# Substitutions in a nanobody designed against ribosomal protein eL30

The target is large ribosomal subunit protein eL30.

Target sequence: MDINRELRSAIGTGNVQLGTSQCREAVAAGKAKLVLLARNCPAAAVEDIERGEVPVYHFDGTNADLGIACGKPFGISAVTILDGGNSEILGLCATL

Starting nanobody, numbered sequentially along the chain: DVQLVESGGGLVQPGGSLRLSCAASGFTFSGGNTGWFRQAPGKEREFIGAIRWIGDRTYYAVSEKGRFTISRDNSKNTLYLQMNSLRPEDTAVYYCAAAPERFFSRAAKFYKYWGQGTLVTVSS

Modelled complex:
Amino acid sequence: MDINRELRSAIGTGNVQLGTSQCREAVAAGKAKLVLLARNCPAAAVEDIERGEVPVYHFDGTNADLGIACGKPFGISAVTILDGGNSEILGLCATL
Amino acid sequence: DVQLVESGGGLVQPGGSLRLSCAASGFTFSGGNTGWFRQAPGKEREFIGAIRWIGDRTYYAVSEKGRFTISRDNSKNTLYLQMNSLRPEDTAVYYCAAAPERFFSRAAKFYKYWGQGTLVTVSS
Repeated sequence: MDINRELRSAIGTGNVQLGTSQCREAVAAGKAKLVLLARNCPAAAVEDIERGEVPVYHFDGTNADLGIACGKPFGISAVTILDGGNSEILGLCATL
Repeated sequence: DVQLVESGGGLVQPGGSLRLSCAASGFTFSGGNTGWFRQAPGKEREFIGAIRWIGDRTYYAVSEKGRFTISRDNSKNTLYLQMNSLRPEDTAVYYCAAAPERFFSRAAKFYKYWGQGTLVTVSS
């Protein structure tokens, strides 16, 4: 799977929230299907998000790298997939 | 060809301590999130805790109240569960489990690899 391509497809065709605040809200509301966290995501945010049962993928890169993966000019510490759209991004957790 | 093997279970008196080990082959604990679950008779598997693949963070179920400690020895490729102040309600089969690389969840359904379990009986 090409994670960058699938993330960009999910952003374009699905429902994706960017940032730790939006992630916490989506997880708390039970709407999050998958969360990707940057390697340097603040520890408090990681702890809050991982308290839930949503699967969390630890992206192999910093917030700068995850921002690039999403096609954004800014750093992104958390990406929350509510609806994958035409992407295969939810396939990351299908290996279970 | 991944194998997880738990050991160290047995009969222990209430208030006692027990250390469980999980040896892995075909899987490196420093390569994926790993942890412990338990299953009492007639109950669902219950998350006890996990250690992040980097080893920088350990997570515990709220119900453990600091009685259990997870540790890892990467040179022996072995995961440990130290259990103190044991109670009869801790009686269960204890399972070592591993998630796919870079995944974490508290839900058992997201863990790919499982040991066969080791029985811990706490009774006087």

All structures and binding effects described here are computed predictions, not measurements.

## Variant 1: R102E

Binder R102, in CDR3, lies against target Y57, H58 and D60, with a backbone hydrogen bond to H58 and a salt bridge to D60. The predicted effect of R102E is a decrease in binding, so the starting design stays.

The variant has no reliable placement on the target. A likely reason is charge reversal, which puts a carboxylate beside the acidic target D60.

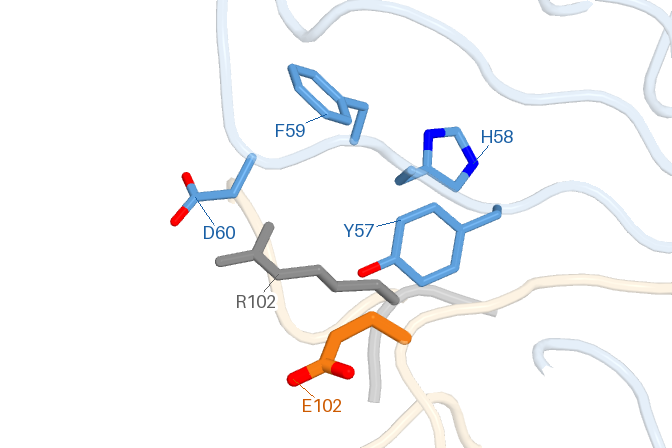
R102E beside target Y57, H58, F59 and D60, with the old side chain gray, the new one orange and target residues blue. The close-ups each come from a single predicted structure, whose polar contacts are dashed; the text counts only contacts that most of the models share.

## Variant 2: G31T+W53N+R106I

Binder G31 (CDR1) has no stable target contact, while W53 (CDR2) rests on target H58. Binder R106 (CDR3) hydrogen-bonds to the backbone of target E50 and leans on R51. With G31T+W53N+R106I introduced, predicted affinity rises, and all three carry forward.

Neither T31 nor N53 of the binder holds a contact, and I106 settles against target loop residues G52 and E53. Binder R52 gains a salt bridge to target E50, while binder S105 loses its hydrogen bond to the target E53 backbone. Isoleucine may fit this loop well, but no single substitution can take the credit.

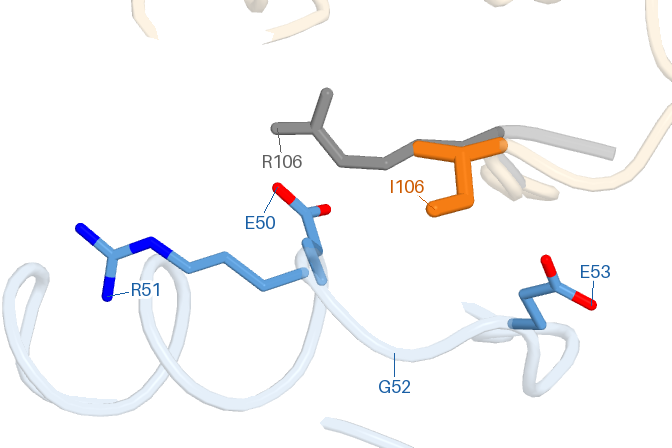
R106I with target E50, R51, G52 and E53.

## Variant 3: I106D

Binder I106 covers target G52 and E53. The model suggests that I106D severely hinders recognition of the target, so isoleucine is kept.

No convincing bound arrangement emerges. Aspartate probably suffers both from offering little nonpolar surface and from bringing negative charge near target E50 and E53.

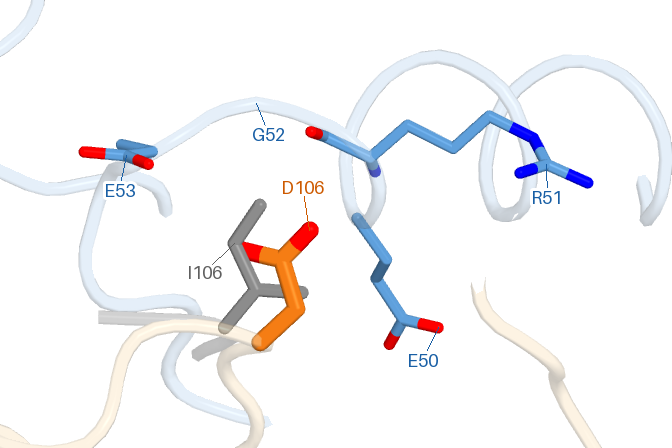
I106D near target E50, R51, G52 and E53.

## Variant 4: R57H

In the best design so far, binder R57 (CDR2) touches target helix residue E47 and forms a salt bridge with it. The calculations indicate that R57H is roughly neutral toward complex formation, and it is not adopted.

The histidine makes no lasting contact, while binder P100 picks up one with target L96. The salt bridge may be worth little, as is common on solvent-exposed surfaces, or the new contact may offset its loss.

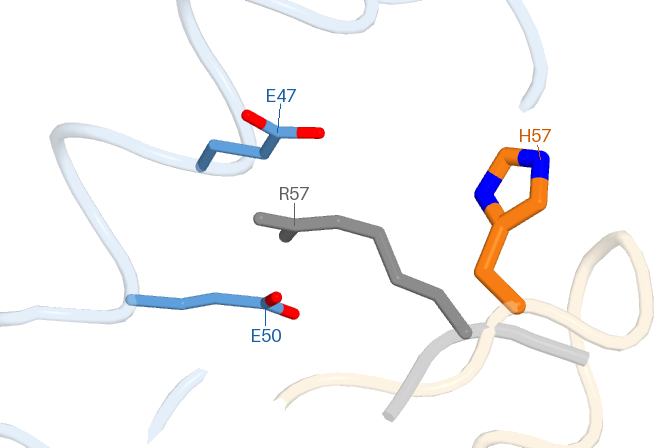
R57H with target E47 and E50.

## Variant 5: F103L

Binder F103 (CDR3) sits in a largely hydrophobic patch formed by target L34, P55, V56, Y57, L92 and C93. For F103L, the computed change in binding is an increase, making this the best design so far.

Leucine keeps only target P55, Y57 and C93. Around it, binder R102 gains contact with target H58, binder F110 reaches target C93, and binder S105 recovers its hydrogen bond to the target E53 backbone. The smaller hydrophobic side chain plausibly lets the rest of CDR3 seat better.

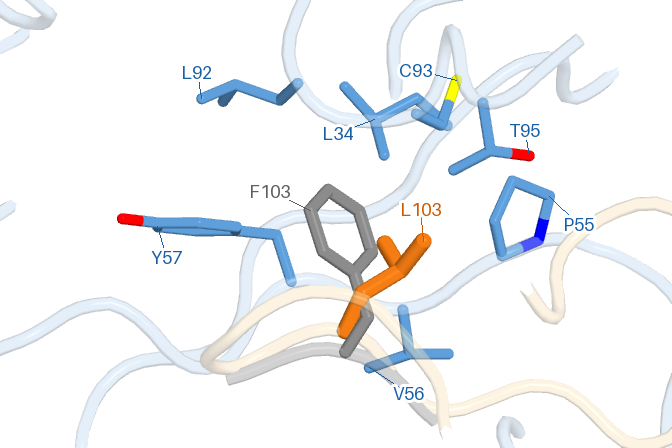
F103L among target L34, P55, V56, Y57, L92, C93 and T95.

## Variant 6: S105K

Binder S105 (CDR3) hydrogen-bonds to the backbone of target E53. With S105K in place, modelled affinity falls sharply, and serine stays.

The complex can no longer be predicted with confidence. Lysine might seem a good partner for a nearby glutamate, but serine works close to the target's main chain, where a long side chain probably lacks room.

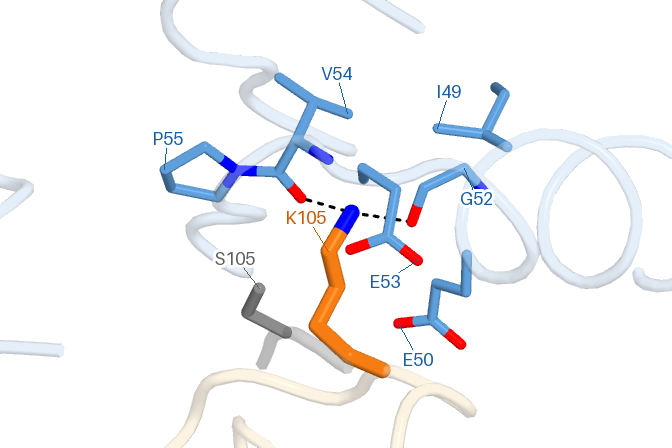
S105K beside target I49, E50, G52, E53, V54 and P55.

## Variant 7: P100R+R102G+I106R

All three positions are in the binder's CDR3. P100 touches target T95, R102 engages target Y57, H58 and D60, and I106 meets target G52 and E53. The model suggests that P100R+R102G+I106R leaves recognition about the same, so the set is not carried forward.

Binder R100 hydrogen-bonds to the target G91 backbone and touches L92, while binder G102 keeps only the backbone bond to target H58. Binder R106 bonds to the backbone of target E50 and R51 and lies along R51 and E53. Target E50 trades binder R52 for binder R57 and Y59, and binder K109 loses a backbone hydrogen bond to target T95. Gains and losses appear to cancel.

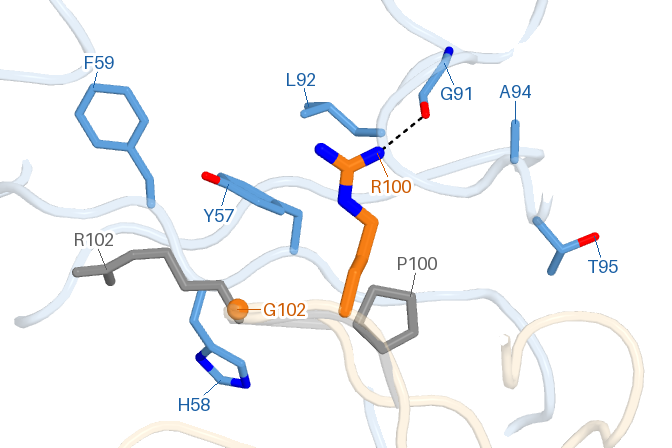
R102G and P100R with target Y57, H58, F59, G91, L92, A94 and T95.

## Variant 8: R102L

Binder R102 lies across target Y57, H58 and D60, hydrogen-bonding to the H58 backbone and pairing with the charge of D60. By calculation, R102L strongly disfavors complex formation, and it is dropped.

Leucine retains contact with target Y57 and the main-chain bond to H58, but the salt bridge disappears, as does the bond from binder K109 to target T95. Hydrophobic bulk seems unable to replace arginine's polar interactions.

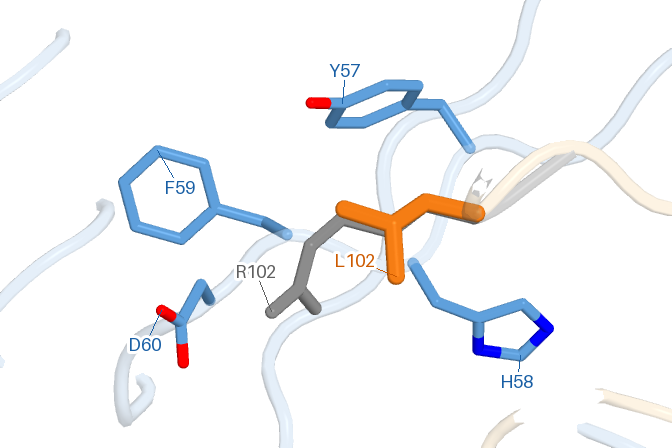
R102L against target Y57, H58, F59 and D60.

## Variant 9: R102G

R102G, now on its own, removes the binder side chain that reaches target Y57, H58 and D60. The predicted result is weaker binding, so arginine remains.

Only the backbone pairing with target H58 survives, which points to a real contribution from the side chain. It also suggests that P100R, I106R or both compensate for glycine in variant 7.

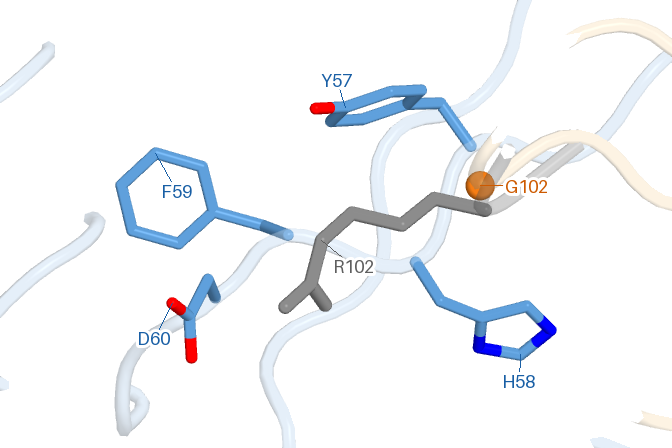
R102G beside target Y57, H58, F59 and D60.

## Variant 10: R52S+Y59L+S105Y

In the binder's CDR2, R52 forms a salt bridge with target E50, and Y59 just grazes target E50 and R51. Binder S105 bonds to the target E53 backbone. Once R52S+Y59L+S105Y is introduced, expected affinity drops steeply, and none of the three is kept.

There is no dependable bound structure to inspect. Crowding at binder position 105 would agree with S105K, but removing the partners of target E50 could matter too.

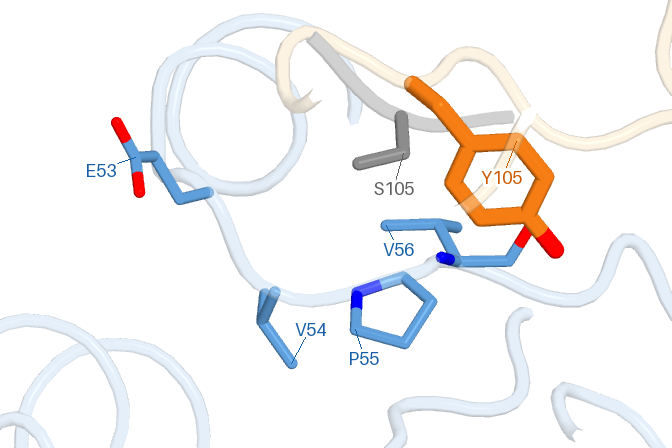
S105Y, with the variant laid onto the earlier design's pose, near target E53, V54, P55 and V56.

## Variant 11: G32V

Binder G32, in CDR1, makes no persistent contact with the target. The model suggests that G32V enhances recognition, and this becomes the best design so far.

Valine makes no persistent contact either. Binder Y59 now rests on target E50 and hydrogen-bonds to it, while binder R102 loses its packing against target H58 and binder S105 its bond to target E53. These contacts do not clearly explain the gain. Valine may restrict a flexible loop in a helpful way.

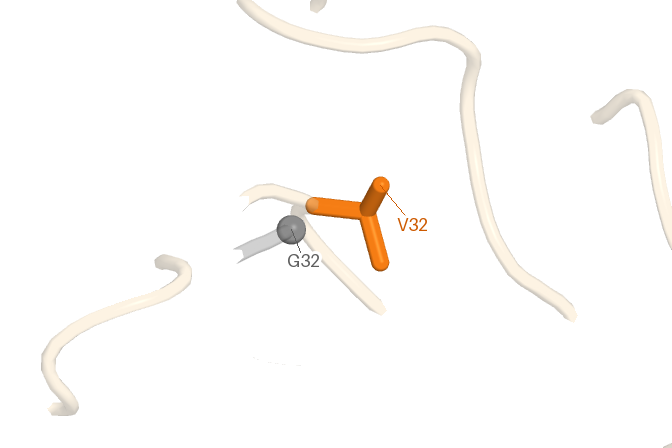
G32V, with no target residue close enough to be drawn.

## Variant 12: R57Y+S105K+F110M

Binder R57 pairs with target E47, and binder S105 now only brushes target E53, V54 and P55. Binder F110 (CDR3) rests on target P55 and C93. The calculations indicate that R57Y+S105K+F110M heavily disfavors the complex, so the set is discarded.

The binder finds no well-defined position. S105K is very damaging alone in variant 6 and may suffice here, so little can be concluded about the other two substitutions.

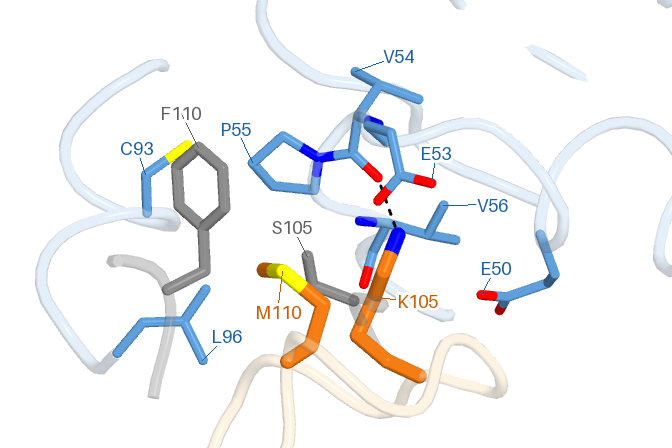
S105K and F110M with target E50, E53, V54, P55, V56, C93 and L96.

## Variant 13: R102G+I106K+K112A

Within the binder's CDR3, R102 engages target Y57, H58 and D60, I106 covers target G52 and E53, and K112 skims target T95. The predicted change for R102G+I106K+K112A is a large loss of binding, and the best design so far stands.

The bound geometry is too uncertain to assign contacts. R102G probably contributes, and the other substitutions may add to the damage, though their shares cannot be separated.

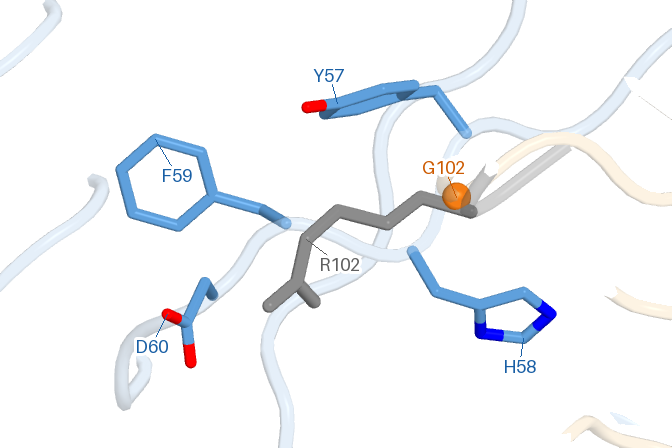
R102G near target Y57, H58, F59 and D60.

## Variant 14: N53R+R102G+F104W

Binder N53 has no regular target partner, and binder R102 holds target Y57, H58 and D60. Binder F104 (CDR3) lies against target E50 and pairs its backbone with that of target V56. With N53R+R102G+F104W introduced, computed affinity falls, so the variant is set aside.

Binder R53 finds no partner, and G102 keeps just its backbone bond to target H58. Binder W104 preserves the phenylalanine's interactions, adding contact with target V56 and a hydrogen bond to the E50 backbone. Binder L103 and A107 also gain contacts, with target V56 and E53 respectively. Losing the arginine at 102 may outweigh all this, and tryptophan's own effect remains unknown.

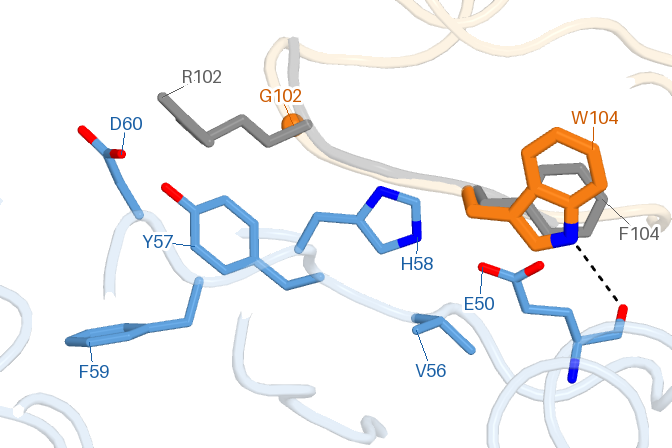
F104W and R102G with target E50, V56, Y57, H58, F59 and D60.

## Variant 15: R57I+F104R+F110Y

Binder R57 bridges to target E47, binder F104 meets target E50 and V56, and binder F110 covers target P55 and C93. According to the model, R57I+F104R+F110Y greatly impairs recognition, and it is not retained.

No credible binding mode is found. The set removes a salt bridge and makes two nonpolar interface residues more polar, and any of these changes could be responsible.

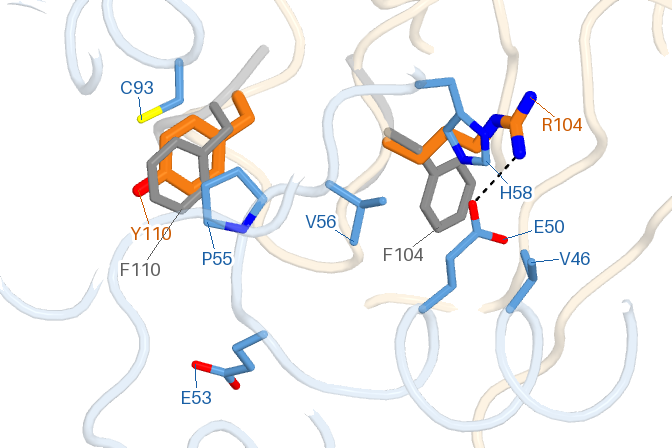
F104R and F110Y among target V46, E50, E53, P55, V56, H58 and C93.

## Variant 16: R102G

R102G is now tried alone with binder V32 present, where the arginine still touches target Y57 and D60 and bonds to H58. The calculations indicate that it disfavors complex formation, so R102 stays.

As in variant 9, only the backbone bond to target H58 remains. The arginine side chain, with its salt bridge to target D60, seems valuable in both backgrounds.

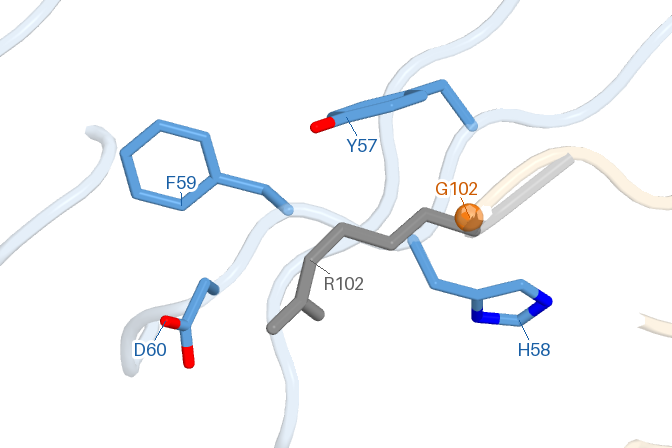
R102G alongside target Y57, H58, F59 and D60.

## Variant 17: L103Y

Binder L103 nestles against target P55, Y57 and C93. The modelled effect of L103Y is a large decrease in binding, and leucine is kept.

Tyrosine still touches target Y57 but leaves P55 and C93, instead reaching L96 and hydrogen-bonding to the L92 backbone. Since phenylalanine is accommodated in earlier designs, the ring alone is an unlikely explanation. The added hydroxyl may push the side chain out of its hydrophobic seat.

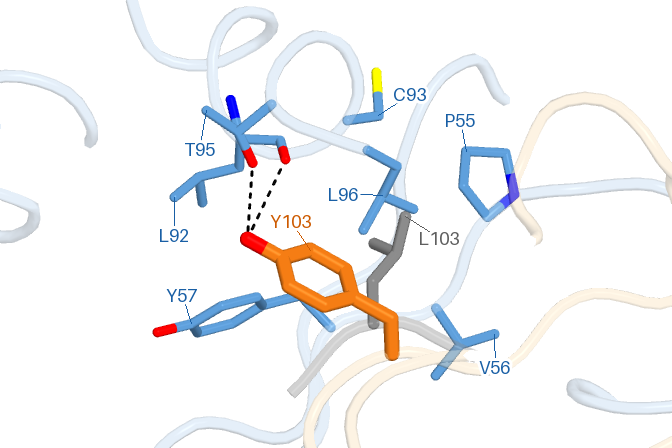
L103Y with target P55, V56, Y57, L92, C93, T95 and L96.

## Variant 18: R102Y

Binder R102 lies on target Y57, bonds to the H58 backbone and forms a salt bridge with D60. With R102Y introduced, predicted affinity falls a long way, so arginine is retained.

The variant yields no trustworthy complex. Tyrosine, like leucine, fares worse than glycine, which hints that uncharged bulk here carries a cost beyond the missing salt bridge.

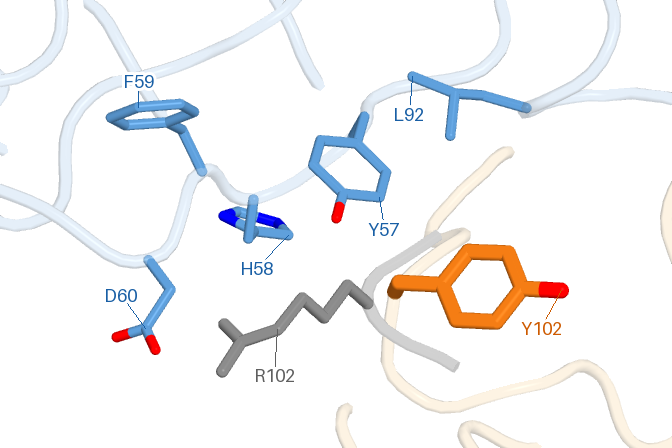
R102Y beside target Y57, H58, F59, D60 and L92.

## What eL30 wants from a binder

The best design overall is variant 11, which carries G31T+G32V+W53N+F103L+R106I. It is predicted to bind far better than the starting nanobody, and its interface is modelled with confidence.

Final sequence: DVQLVESGGGLVQPGGSLRLSCAASGFTFSTVNTGWFRQAPGKEREFIGAIRNIGDRTYYAVSEKGRFTISRDNSKNTLYLQMNSLRPEDTAVYYCAAAPERLFSIAAKFYKYWGQGTLVTVSS

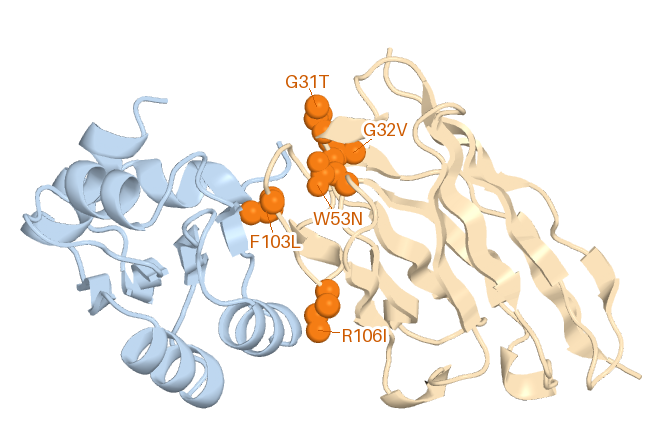
The whole final complex, with the target pale blue, the binder pale orange and side chains that differ from the start as orange spheres.

The predictions favor a CDR3 that runs along the target's V56 to H58 strand, held by backbone hydrogen bonds from binder positions 102 and 104. At 102 they favor arginine, which reaches target D60. At 103 they favor a moderately sized hydrophobic residue for target P55, Y57 and C93, with leucine ahead of phenylalanine. Binder position 105 does best as a small serine, and isoleucine at 106 suits the target's G52 and E53 loop.

Binder F104, against target E50, and F110, against target P55 and C93, complete the CDR3 contacts, though neither is tested alone. From CDR2, Y59 hydrogen-bonds to target E50, and R57 makes an apparently dispensable salt bridge to target E47. Valine at binder position 32 is favored without any lasting target contact.

On the binder, the predictions argue against giving up the arginine at 102 without compensation, and against tyrosine at 103, large side chains at 105 and negative charge at 102 or 106, both of which face acidic parts of the target.